# A helical minibinder against a DUF4031 protein

The target was a DUF4031 domain-containing protein from Micrococcales. Its binding site combined one face of a helix with neighbouring strands and loops.

Target sequence: MTVYVDNFMVRADVPHGGRVVRGRWCHMTADTRAELDAMADRIGLRRQWIQHPGTWKEHYDVTLTKRAAAVRAGAVEIDLSQAVELYRRKRAGVDGAPPSADAPAETIF

Starting binder, 73 residues: ESLREIFDRAKAYMLAYDATDSARALREFARLAERIQRIAQADPGNESAQRAHAFFIGFIYGGPRPDEEKIFQ

The target helix presented L80, S81, V84, Y87, R88 and R91, while N7, F8, V10 and R11 lined the other side of the site. The binder approached mainly with its second and third helices. These structures were modelled, so every effect on binding should be read as a prediction rather than a measurement. Each mutant was built on, and compared with, the best design so far, the incumbent.

## Around the target helix and strand edge

The first mutant changed A to H at position 30, and computed binding fell sharply. This helix 2 alanine had rested against target S81. With histidine the binder could not be placed reliably, suggesting too little room for a ring.

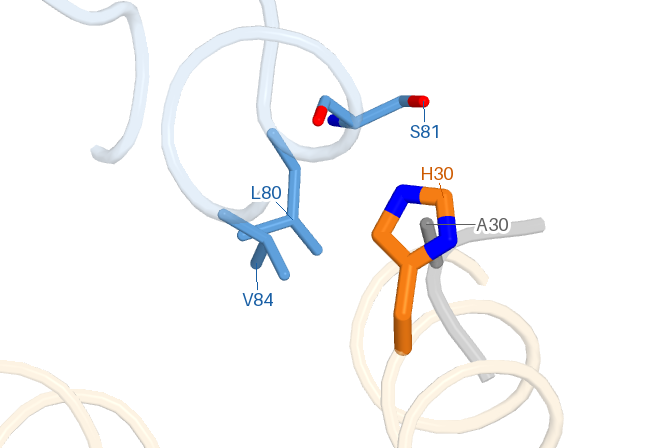
A to H at position 30, with the old side chain gray, the new one orange, and target L80, S81 and V84 blue. In every panel, a dashed line is a polar contact in that particular model; a bond that most other predictions lack is treated as absent in the text.

With D to N at position 21, computed binding went up. This loop residue moved from target A101 to R91. Elsewhere, binder H53 gained a hydrogen bond to the target's F8 backbone, and the backbone of binder Y61 gained one to target H52, so the benefit may have been spread across the interface. This became the incumbent.

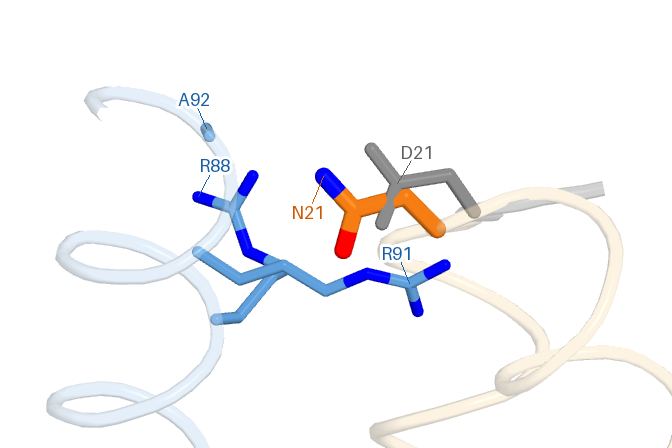
D to N at position 21 near target R88, R91 and A92, with the old binder superposed on the new pose.

Changing A to S at position 54, in helix 3, left computed binding about level. Alanine had grazed target V10, and serine only brushed V10 and R11, while binder H53 lost its bond to the target backbone. The substitution was not kept.

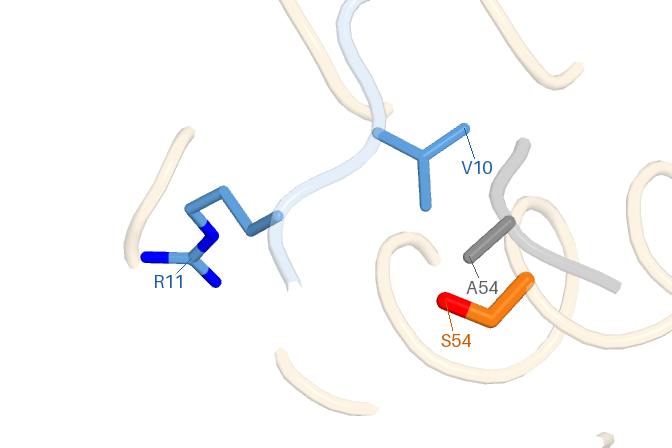
A to S at position 54 beside target V10 and R11.

## The aromatic patch and the face of helix 2

The next mutant combined Y to D at position 17, A to F at position 30 and G to Y at position 62, and computed binding dropped steeply. The backbones of binder Y17 and G62 had hydrogen-bonded to target R91 and H52 respectively, but now no dependable complex emerged. Bulk at position 30 was again a suspect, though any of the three could have contributed.

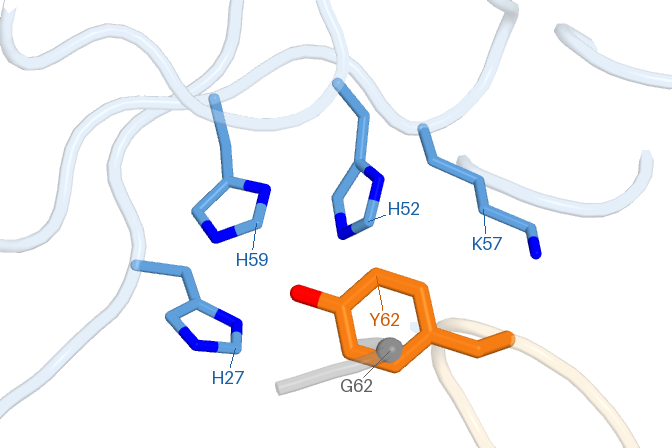
G to Y at position 62 among target H27, H52, K57 and H59.

D to E at position 18 together with Y to T at position 61 sent computed binding sharply up. Position 18, in helix 1, lost its backbone bond to target R91. At the end of helix 3, threonine gave up tyrosine's hydrogen bond to target D6 and its contacts with H52 and H59, but still met F8, H27 and Y87. The binder shifted, perhaps because the smaller residue let it settle better. Both substitutions were carried forward.

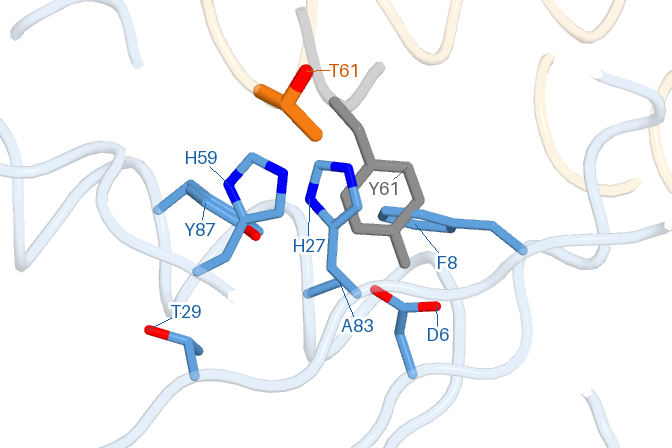
Y to T at position 61, with target residues including D6, F8, H27 and Y87.

After A to Y at position 30 and E to F at position 34, computed binding went far down, and the binder's placement became uncertain. Although near the target's acidic D79, binder E34 had lain against L80 and hydrogen-bonded to both the backbone and side chain of S81. A phenylalanine side chain cannot make those bonds, and tyrosine probably added crowding.

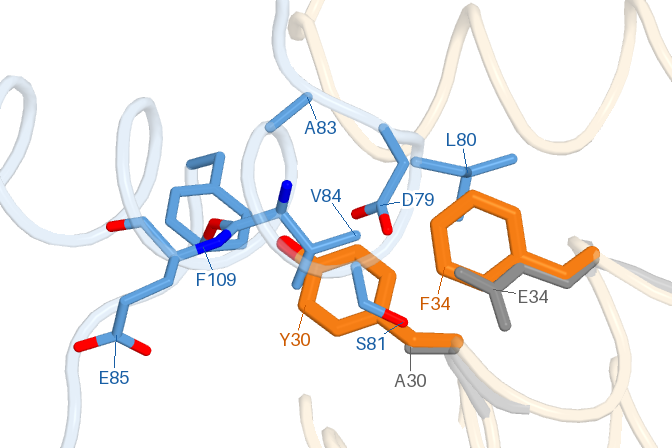
E to F at position 34 and A to Y at position 30, overlaid on the earlier pose near target D79, L80, S81 and V84.

Combining N to G at position 21, Q to R at position 41 and T to A at position 61 lowered computed binding. The arginine, in helix 2, bonded to the backbone of target N7 and F8, but glycine made no lasting contact, and alanine kept only target Y87. The binder moved, and its H53 disengaged from target F8 and V10. These losses apparently outweighed the new bonds.

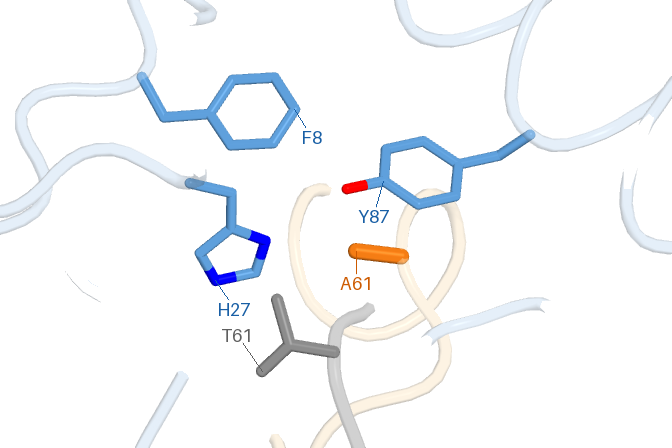
T to A at position 61 beside target F8, H27 and Y87.

Y to L at position 17, paired with Q to I at position 37, brought a large fall in computed binding. Leucine, like the tyrosine, only skimmed the target helix. Isoleucine retained target L80 but could not replace glutamine's hydrogen bonds to the N7 backbone and side chain. In the shifted complex, binder E34 also lost target L80 and the S81 backbone, and new contacts from binder F29 and Q41 did not appear to compensate.

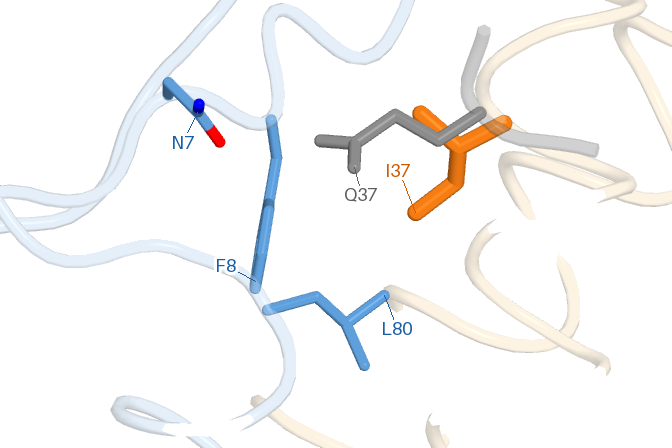
Q to I at position 37 near target N7, F8 and L80.

When I went to Y at position 60, computed binding dropped heavily. This helix 3 isoleucine had nestled against target L80, V84 and Y87. Tyrosine reached F8 and A83 but left L80, and binder T61 lost its contact with target F8. The larger, more polar ring seemed a poor fit for this hydrophobic patch.

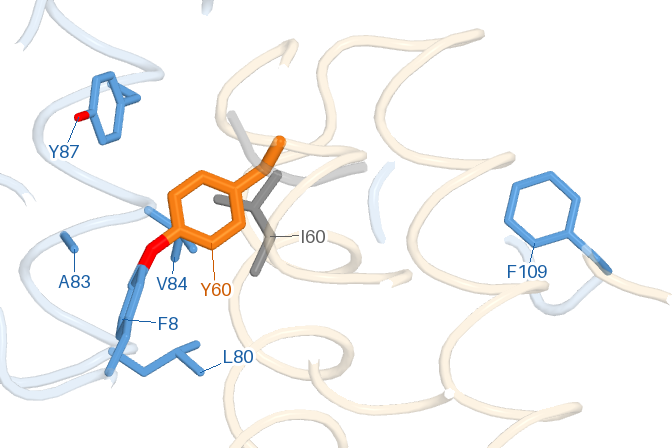
I to Y at position 60, with target residues including F8, L80, A83, V84 and Y87.

## The arginine-rich edges and the surface between them

Y to N at position 13, E to D at position 18 and L to A at position 26 together raised computed binding. Position 13 had no persistent target contact in either form. The restored D18 regained its backbone bond to target R91, while A26 kept R88 and released V84. Binder Y17 now lay on target V84 and R88 and bonded to R91 through its backbone, possibly using room freed by the leucine. No single substitution could be credited, and all three entered the incumbent.

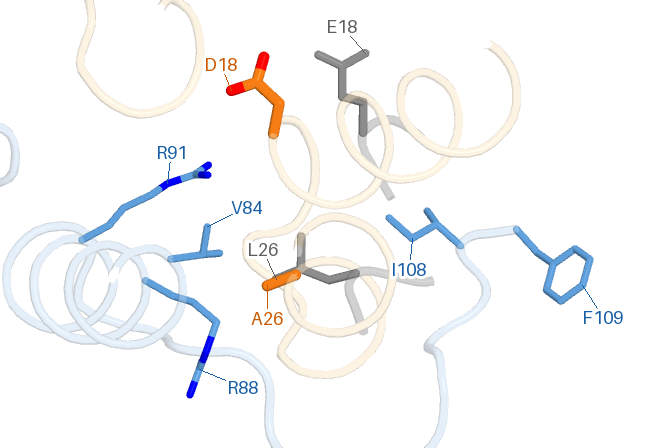
L to A at position 26 and E to D at position 18, with target residues including V84, R88 and R91.

With R to H at position 31 and Q to A at position 37, computed binding went down. Either residue at 31 merely brushed target S81. Alanine at 37 lost the bonds to target N7, the likelier cause, and binder E34 lost its bond to the target's S81 backbone.

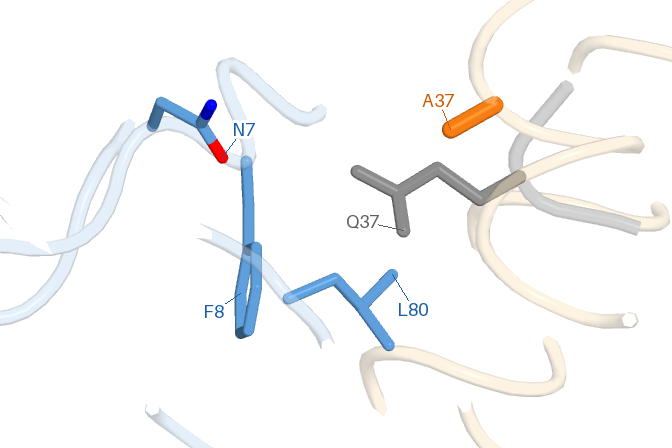
Q to A at position 37 near target N7, F8 and L80.

A mutant carrying A to I at position 33 and Q to R at position 50 showed a steep decline in computed binding. Position 33 still met target L80, but arginine forfeited glutamine's hydrogen bond to target R24 and put a positive charge beside R11. Binder Y17, A26 and F29 also lost contacts with the target helix. Repulsion, crowding or both could have been responsible.

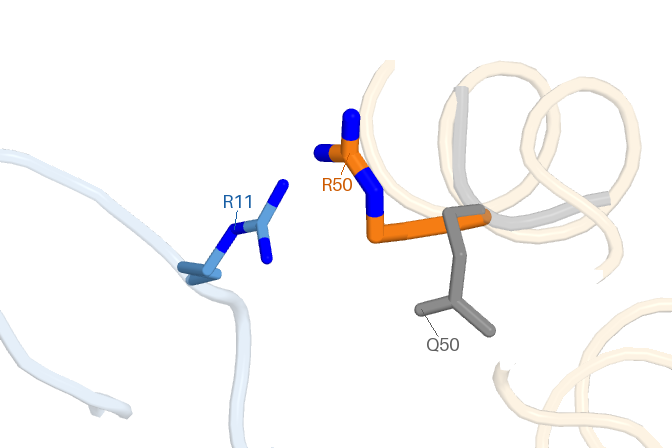
Q to R at position 50 beside target R11, with the old binder superposed on the new pose.

Trimming I to V at position 57 hardly moved computed binding. Valine still covered target F8 and V10, which seemed sufficient, although binder A26 lost touch with target R88. The incumbent kept its isoleucine.

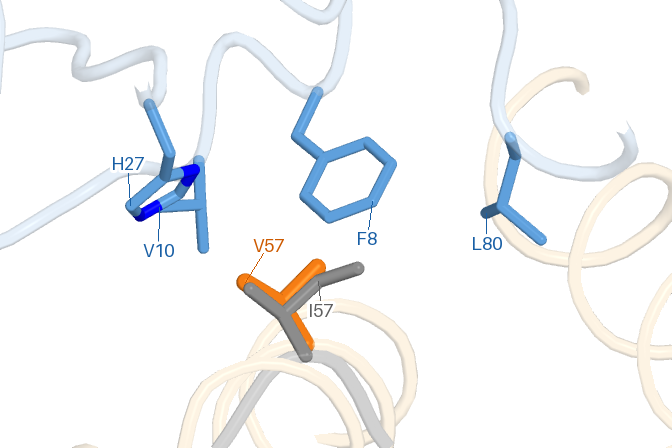
I to V at position 57 among target F8, V10, H27 and L80.

N to E at position 21, H to I at position 53 and G to S at position 62 drove computed binding far down. Glutamate formed a salt bridge with target R91, and serine a hydrogen bond with K57. However, position 21 lost its bond to the target's R88 backbone, and isoleucine lost histidine's hold on F8 and V10. The binder shifted, breaking the links from its Q37 to the target's N7 backbone and from its E47 to target R11. Attractive local contacts seemingly could not offset the wider disruption.

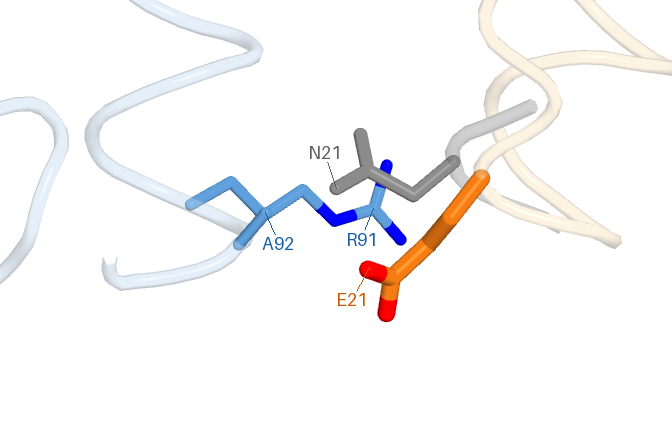
N to E at position 21 near target R91 and A92, with the old binder superposed on the new pose.

For D to E at position 18, N to D at position 21 and Q to R at position 50, computed binding fell. Positions 18 and 21 lost their hydrogen bonds to the target helix, and binder Y17 and A23 lost contacts there too. The new arginine again faced target R11, so both edges may have suffered.

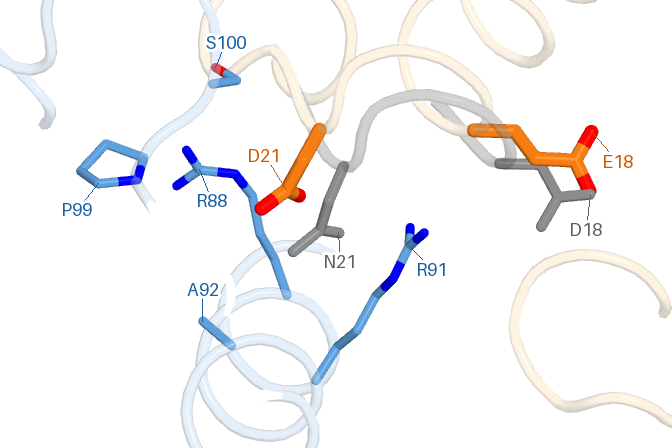
N to D at position 21 and D to E at position 18, with target residues including R88, R91 and A92.

On its own, D to E at position 18 left computed binding essentially unchanged and was not retained. The backbone bond to target R91 survived, though binder A26 slipped off target R88. This suggested that the companion substitutions had driven the earlier outcomes involving position 18, including the rise seen with T61.

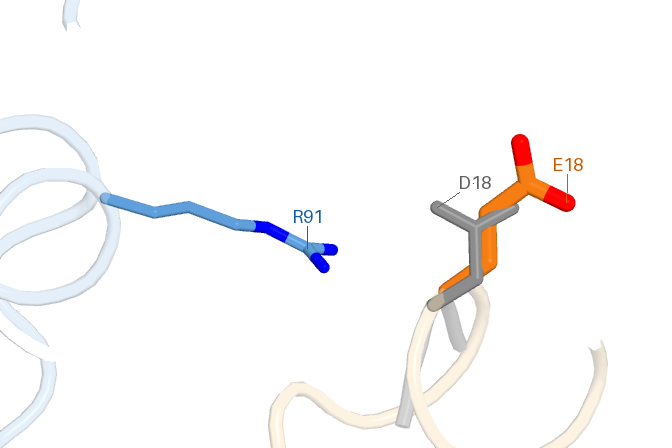
D to E at position 18 beside target R91.

Q to S at position 41 also made little difference to computed binding. Glutamine had only grazed target N7 and F8, so little was presumably lost when serine made no stable contact. The incumbent stayed.

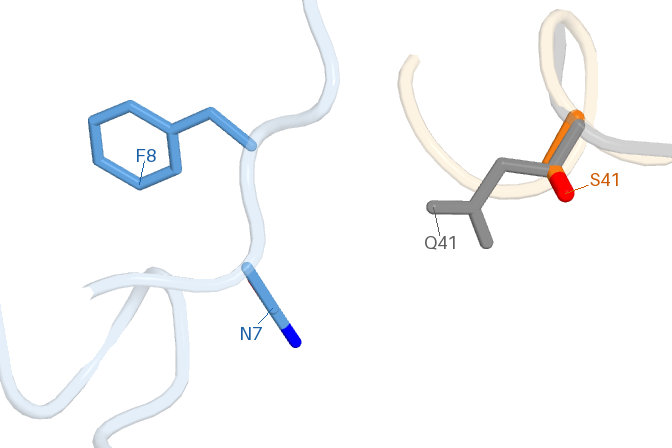
Q to S at position 41 near target N7 and F8.

## The whole interface

The best design carried Y to N at position 13, D to N at position 21, L to A at position 26 and Y to T at position 61. Its computed binding was far above that of the start, and its interface was predicted with confidence.

Final sequence: ESLREIFDRAKANMLAYDATNSARAAREFARLAERIQRIAQADPGNESAQRAHAFFIGFITGGPRPDEEKIFQ

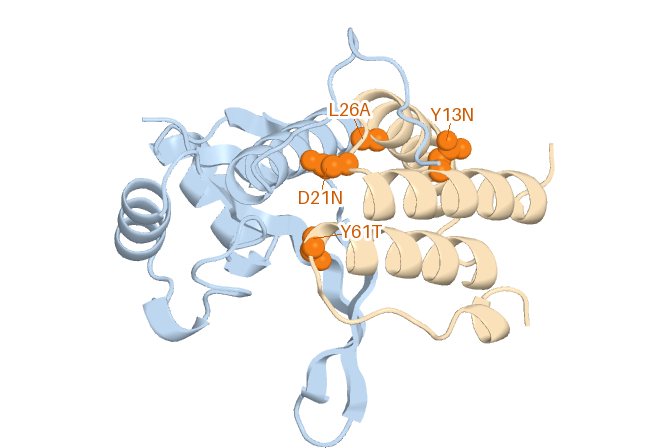
The final complex, with the target pale blue, the binder pale orange and side chains that differ from the start as orange spheres.

Against the target helix, the predictions favored small binder side chains, with alanines at 26, 30 and 33. These were flanked by hydrogen-bonding residues: binder E34 for target S81, Q37 for target N7, and a neutral N21 for the target's R88 backbone. Binder Y17 covered target V84 and R88.

On helix 3, they favored aliphatic residues at 57 and 60 and a compact threonine at 61 around target F8. Binder H53 bonded to the F8 backbone, while acidic E47 and neutral Q50 suited the target's R11, R22 and R24. Positions 18, 41, 54 and 57 tolerated modest substitutions.

The predictions argued most clearly against rings at position 30 and tyrosine at 60. They also disfavored a positive charge at 50 and the loss of hydrogen bonding at 34, 37 or 53, although that evidence came from mutants with several substitutions.